The target is a DUF424 domain-containing protein from Archaea.

Target sequence: MYLKIHKKQGEAVVAACDRELLGKTLSEGEMEFEVLEKFYGGDLADISRLPAVICEATIANLIGNKVVEKAVEGGFVEKDKIIEIAGVKHAQVIVI

Starting nanobody, numbered sequentially along the chain: QVQLQESGGGLVQAGGSLRLSCAASGRTFIIFIMGWFRKAPGKEREFVAAIHLYADDTYYADSVKGRFAFSRDNAKNTVYLQMNSLKPEDTAVYYCVASENPLFASRSPSEYDYWGQGTQVTVSS

Modelled complex:
């Protein structure tokens, strides 16, 4: 997965995406969604790190079937809060 | 969770300039896109401009490119829309908008989670 941590006044905003999605545009009907390199384009990391990274985040933004499913397995994401965009899963995890 | 407060609207002659401001407050770490829509009488809400707060990518409607410019302060909780070379067709209520979606600045009003109350811009001929 690609993993980027945006630090902002004591807050950690995590952006993670499946490796194959970075910089791609997802199209659904008339809408296009871009997996922005400036937001998600961090280090290439093993997906096994995702649970620990989410636990330390203020918010985590996940795009991709692998990263979202890993977060579901870890109990961070409820299935009814997953959004699909062009067959690709997206989820946000807010850690209060 | 997030509240948006617009300011800077008013009456201006054609060819003039205005600067709109929008301050975000509350749980601002959950918003990733800020932007502007406008509503003129007899028209649907129209996308004007947007910025991705983490990528700094800006997006403009074709009708305002080269005349309108985004900027923001160092705190990144306030955005500005500098409107130059104003035309009577720019007359509208301008709404500040914000989205929790980090993926892309949408031109669709339905993709924006937070809306300000609006500020009137009137451009006289």
């Amino acid at each position: 997965m690609y993993l980027k941590i945006h630090k902002k006044q004591g807050e950690a905003v995590v952006a993670a995406c499946d490796r194959e999605l970075l910089g791609k545009t997802l199209s659904e009907g008339e809408m296009e969604f871009e997996v922005l390199e400036k937001f998600y384009g961090g280090d290439l990391a093993d997906i096994s790190r995702l649970p620990a990274v989410i636990c330390e985040a203020t918010i985590a933004n996940l795009i991709g079937n692998k990263v979202v499913e890993k977060a579901v397995e870890g109990g961070f994401v409820e299935k009814d809060k997953i959004i699909e965009i062009a067959g690709v899963k997206h989820a946000q995890v807010i850690v209060i | 969770q997030v509240q948006l407060q617009e300011s800077g609207g008013g009456l201006v002659q054609a060819g003039g300039s205005l600067r709109l401001s929008c301050a975000a407050s509350g749980r601002t770490f959950i918003i990733f896109i800020m932007g502007w829509f406008r509503k003129a009488p007899g028209k649907e809400r129209e996308f004007v401009a947007a910025i991705h707060l983490y990528a700094d990518d800006t997006y403009y409607a074709d009708s305002v490119k080269g005349r309108f410019a985004f900027s923001r302060d160092n705190a990144k909780n306030t955005v500005y829309l500098q409107m130059n070379s104003l035309k009577p067709e720019d007359t509208a209520v301008y709404y500040c908008v914000a989205s929790e979606n980090p993926l892309f600045a949408s031109r669709s009003p339905s993709e924006y989670d937070y809306w300000g109350q609006g500020t009137q811009v009137t451009v006289s001929s």

All structures here are computed rather than measured, and the effect of each swap is inferred from how a model rates the interface.

Round 1 pairs F29Y in the binder's CDR1 with A55D in CDR2. From what the model says, the pair likely diminishes binding. F29 lies against the target's E11, T58 and I59, and A55 against its K38, but the variant cannot be placed reliably. Both swaps add polarity at nonpolar side chains, and either could be responsible.

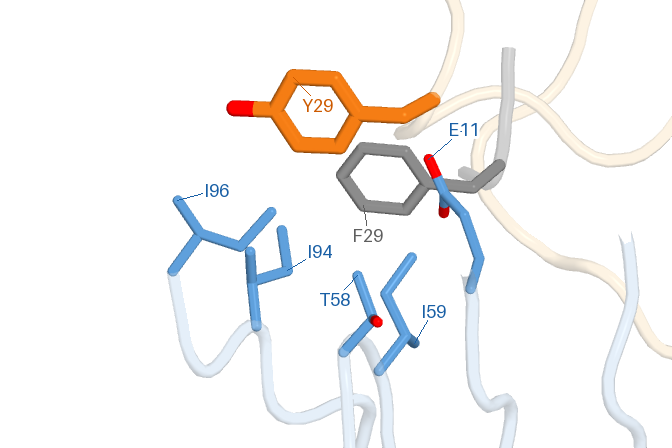
F29Y near target E11, T58 and I59, with the old side chain gray, the new one orange and target residues blue. The close-ups each come from a single predicted structure, whose polar contacts are dashed; the text follows the consensus of the predictions, so the two can differ.

Round 2 tries Y54S and A55W, both in CDR2. Compared with the incumbent, still the starting design, this binder shows a predicted loss of affinity. Y54 spans the target's H6, K8, V13 and F39, a patch too broad for serine, while tryptophan adds bulk beside target K38. Either might explain why the model finds no dependable binding mode.

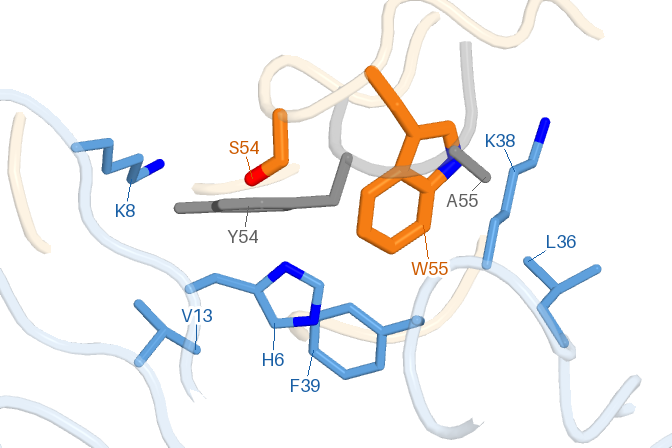
Y54S and A55W with target H6, K8, V13, K38 and F39.

Round 3 combines F32Y in CDR1 with Y54L, which probably leaves the binder holding the target less tightly. Binder F32 sits among the target's V13, F39, I59 and N61, mostly greasy surroundings for an added hydroxyl, and leucine lacks the flat ring of Y54. The modelled complex is uncertain, and the two effects cannot be separated.

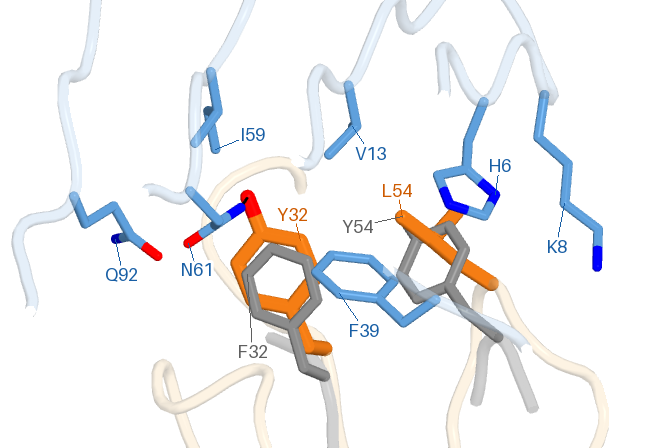
F32Y and Y54L with target H6, K8, V13, F39, I59 and N61.

In round 4, introducing F32W alone lowers predicted affinity. No trustworthy placement emerges to replace the phenyl ring's contacts with target V13, F39, I59 and N61. Tryptophan is also aromatic, so this site seems to care about size and shape too.

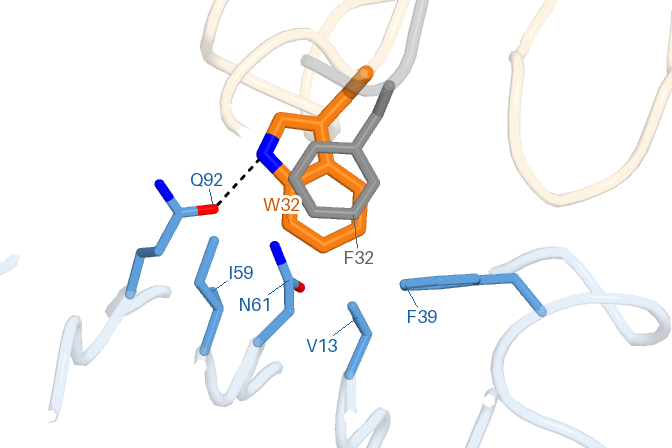
F32W with target V13, F39, I59 and N61.

Round 5 tests A55R, which per the model probably impairs recognition of the target. A long, positive side chain replaces the methyl group beside target K38, and the docking becomes unreliable. Repulsion is possible, but acidic and bulky replacements also appeared in losing pairs, so limited room may be the simpler reading.

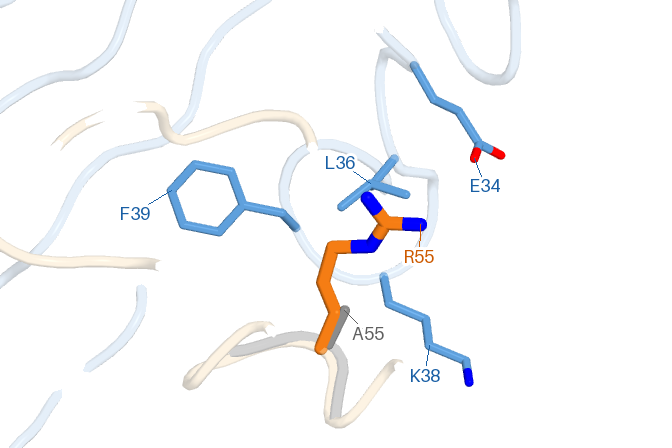
A55R laid onto the earlier design's pose, with target E34, L36, K38 and F39.

Round 6 makes Y54K, and the model suggests it likely weakens binding. The ring that covers target H6, K8, V13 and F39 gives way to a flexible, charged chain, with no clear bound arrangement. Lost ring surface and a positive charge near K8 could both contribute.

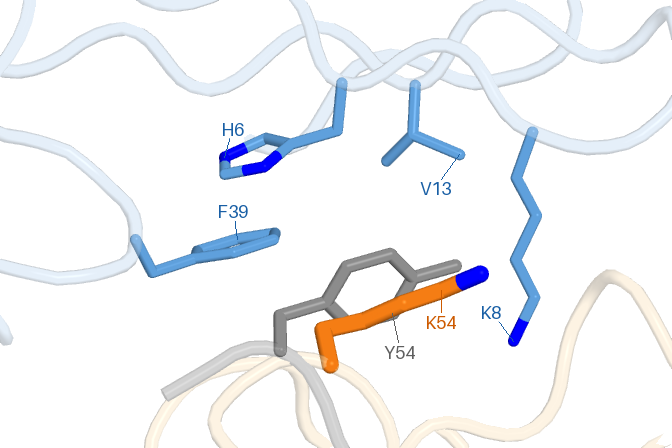
Y54K with target H6, K8, V13 and F39.

Round 7 brings D57N to CDR2. Against the incumbent, this binder shows a predicted gain in affinity. D57 forms a salt bridge with target K38, whereas the neutral N57 only grazes target E34 and L36, and binder A55 also leaves K38. In CDR1, T28 gains hydrogen bonds to target Q9, and F29 reaches target K8. An exposed salt bridge can be worth little, and removing a negative charge near E34 may let the binder settle better. The D57N design becomes the incumbent.

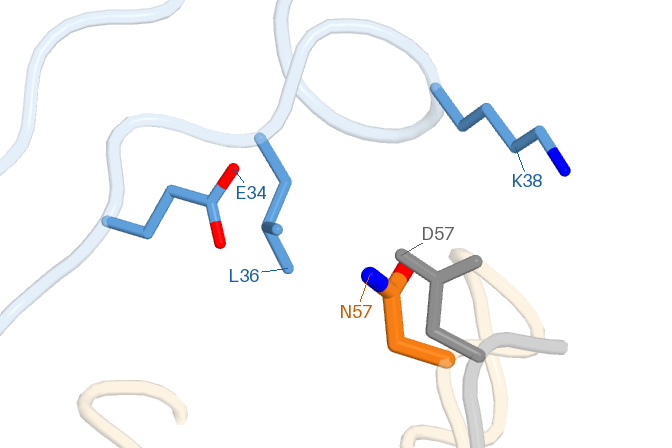
D57N with target E34, L36 and K38.

Round 8 adds R27E in CDR1 and L53P in CDR2, probably leaving the binder attached far less tightly. R27 only brushes target Q9 and I96, and L53 brushes K8, so lost contacts hardly explain why the complex can no longer be modelled with confidence. Proline may distort the loop next to Y54, though the charge reversal could matter too.

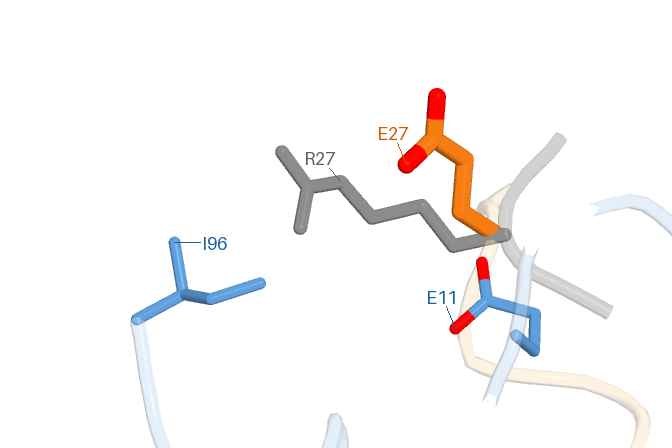
R27E with target E11 and I96.

In round 9, introducing G26L in CDR1 with L53A sharply lowers predicted affinity. Both original residues are peripheral, near target Q9 and K8 respectively, yet no convincing complex results. Glycine may permit a turn that leucine resists, or L53 may support CDR2. Both recent pairs remove L53, but neither isolates it.

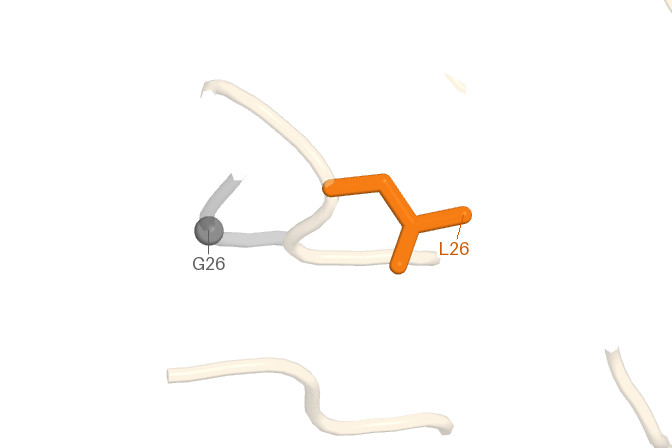
G26L laid onto the earlier design's pose, with no target residue close enough to draw.

Round 10 tries Y54F, which according to the model probably impairs recognition. The ring still meets target H6, K8, V13 and F39, but the backbones of binder T28 and F29 lose their hydrogen bonds to target Q9, and F29 leaves K8. A new bond from binder N77 to Q9 and the return of A55 to K38 apparently do not compensate. The hydroxyl seems to matter, although the local contacts do not show why.

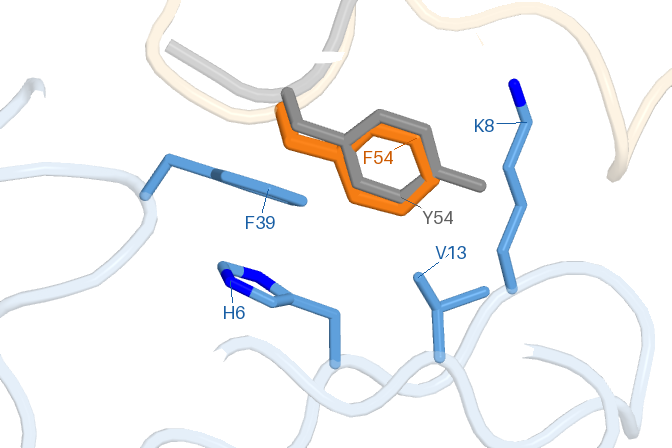
Y54F with target H6, K8, V13 and F39.

Round 11 makes F29R, and from what the model says it likely diminishes binding. F29 rests against target K8, E11 and T58, with a backbone hydrogen bond to Q9. Arginine makes no lasting contact, despite the chance to pair with E11, and binder T28 loses its bonds to Q9. The phenyl ring probably anchors this stretch of CDR1.

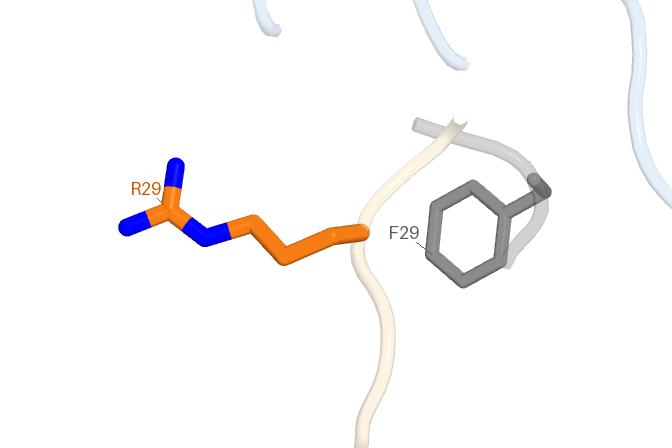
F29R, with the old binder laid onto the new pose and no target residue close enough to draw.

Round 12 tests A55G. Relative to the incumbent, the variant shows a predicted loss of affinity. A55 now leans on target L36, while glycine only skims L36 and K38. The prediction drops even though binder F32 gains target Q92 and binder L103 gains I83. With the larger replacements in mind, a methyl group looks about the size this spot takes.

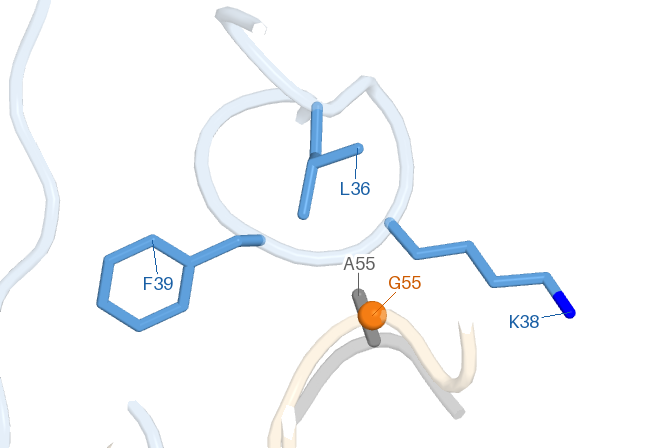
A55G with target L36, K38 and F39.

Round 13 joins A55S to P102R in CDR3, which probably leaves the binder holding on much more weakly. A55 lies against target L36 and P102 against target N61 and H90, but the variant has no well-defined placement. Trading a compact, rigid proline for arginine could crowd the site and loosen CDR3, though the serine may share the blame.

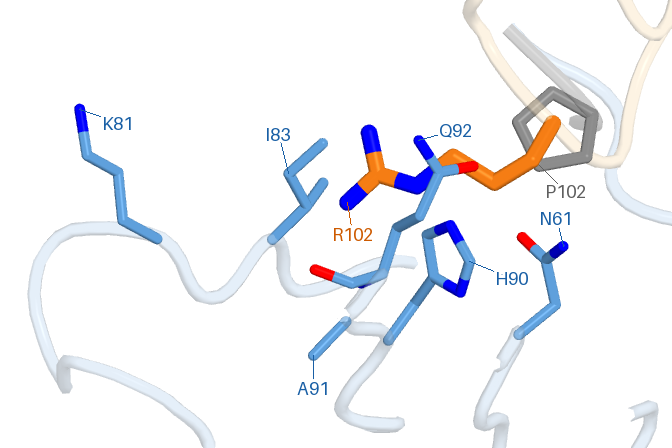
P102R with target N61, H90 and Q92.

In round 14, introducing T28E into CDR1 lowers predicted affinity. T28 hydrogen-bonds to target Q9 through both backbone and side chain, while glutamate finds no stable partner. Binder F29 loses target K8, Q9 and E11, and binder I30 moves onto E11 and V13. The loop seems to shift, perhaps because the longer acid cannot mimic threonine's hydroxyl.

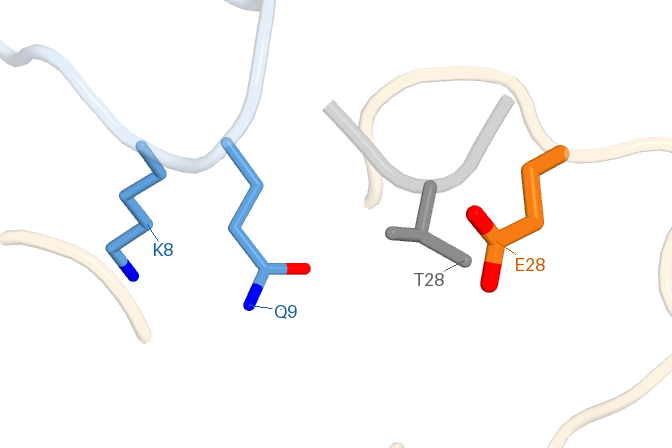
T28E with target K8 and Q9.

Round 15 changes CDR3 with E100R and E111S. Per the model, the pair probably enhances recognition. E100 only grazes target Q92, whereas R100 makes a backbone hydrogen bond to it, and position 111 stays off the interface. Binder F29 adds contacts with target Q9 and V13, and N57 settles against target L36. Shedding negative charge may suit a surface carrying several glutamates, but neither swap can be credited alone. Both join D57N in the new incumbent.

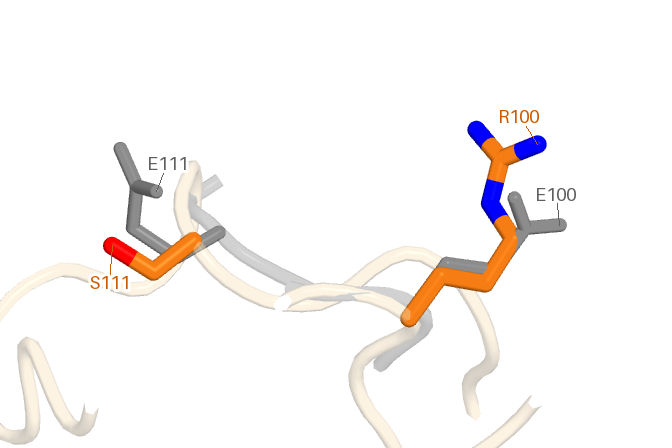
E100R and E111S, with no target residue close enough to draw.

Round 16 pairs Y54M with F104L in CDR3, and the model indicates that this likely weakens binding. M54 keeps target H6, K8 and F39 but misses V13. L104 sits more firmly on target F33 than F104 does, yet CDR1 loses backbone bonds to target Q9 and its contact with K8. This fits the earlier preference for tyrosine at 54, without clearing F104L.

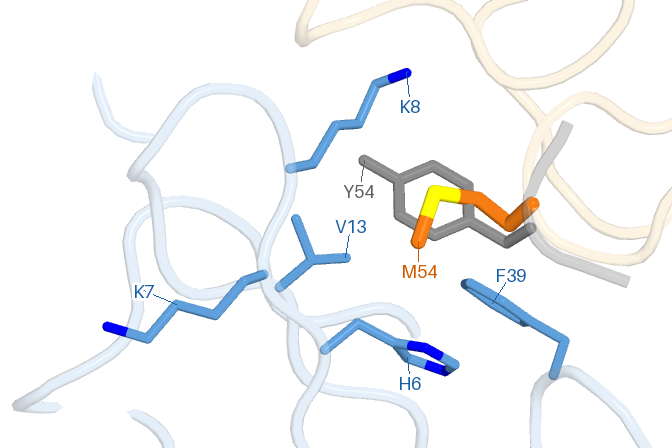
Y54M with target H6, K8, V13 and F39.

Round 17 combines F32I with A105V in CDR3. Next to the incumbent, this binder shows a predicted loss of affinity. I32 gives up target V13 and I59 and only skims F39 and N61, while V105 trades alanine's contact with target F33 for a glancing one with E32. Binder Y59 and F104 gain target E34 and E32 respectively, apparently too little to make up for it. Isoleucine may underfill the phenylalanine site, although the valine could contribute to the loss.

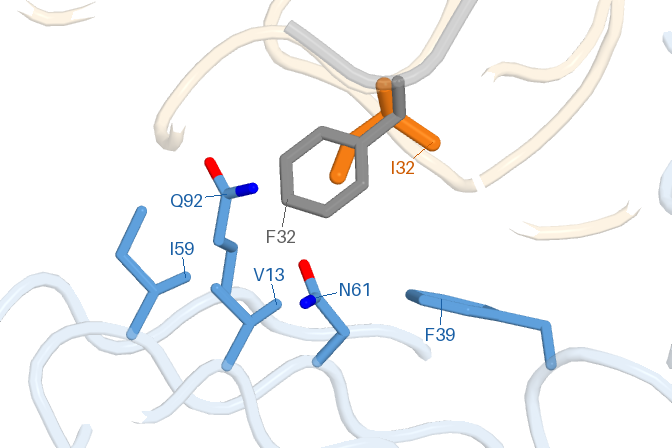
F32I with target V13, F39, I59 and N61.

Round 18 tries I30S in CDR1 and L103G in CDR3, which probably leaves the binder holding the target more tightly. S30 retains only a trace of isoleucine's contact with target I59. G103 gives up leucine's contacts with target F33, I63 and H90, but forms a backbone-to-backbone hydrogen bond with target E34. CDR1 loses the Q9 backbone bonds of G26 and T28, and F29 leaves target K8, so those contacts appear dispensable. Glycine may let CDR3 approach the target's strand more closely, though the swaps are not tested apart. Both are kept.

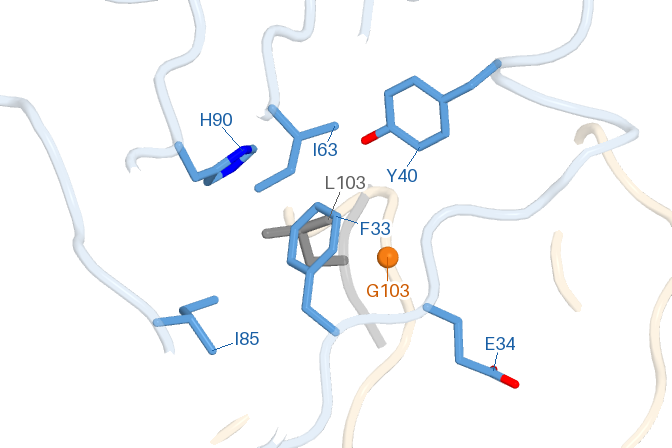
L103G with target F33, E34, I63 and H90.

The best design carries I30S, D57N, E100R, L103G and E111S. Its interface is modelled with confidence, and it is predicted to bind far better than the start.

Its sequence: QVQLQESGGGLVQAGGSLRLSCAASGRTFSIFIMGWFRKAPGKEREFVAAIHLYADNTYYADSVKGRFAFSRDNAKNTVYLQMNSLKPEDTAVYYCVASRNPGFASRSPSSYDYWGQGTQVTVSS

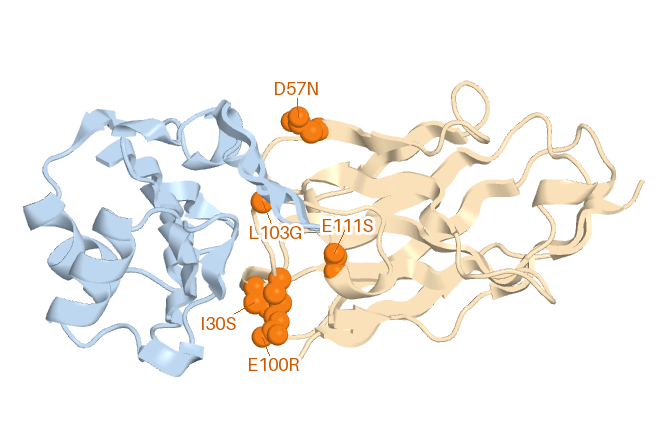
The whole final complex, with the target pale blue, the binder pale orange and side chains that differ from the start as orange spheres.

For this target, the predictions favor keeping three binder rings in place: F29 against target E11, T58 and I59, F32 among V13, F39, I59 and N61, and Y54 across H6, K8, V13 and F39. Target F39 is the hub, also meeting binder H52 and P102. Position 55 does best as alanine beside target L36 and K38, and position 57 prefers a neutral amide to the salt-bridging acid. In CDR3, the favored arrangement has proline at 102, arginine at 100 with a backbone bond to target Q92, and glycine at 103 bonding to the backbone of target E34, which binder Y59 also hydrogen-bonds. The evidence for these CDR3 choices, and for serine at 30 and 111, comes only from paired swaps.

The predictions argue against replacing the three rings, even with other aromatics, against resizing position 55, and against an acid at 28. They also advise caution with G26, R27 and L53, which make little contact but whose paired replacements bring large predicted losses.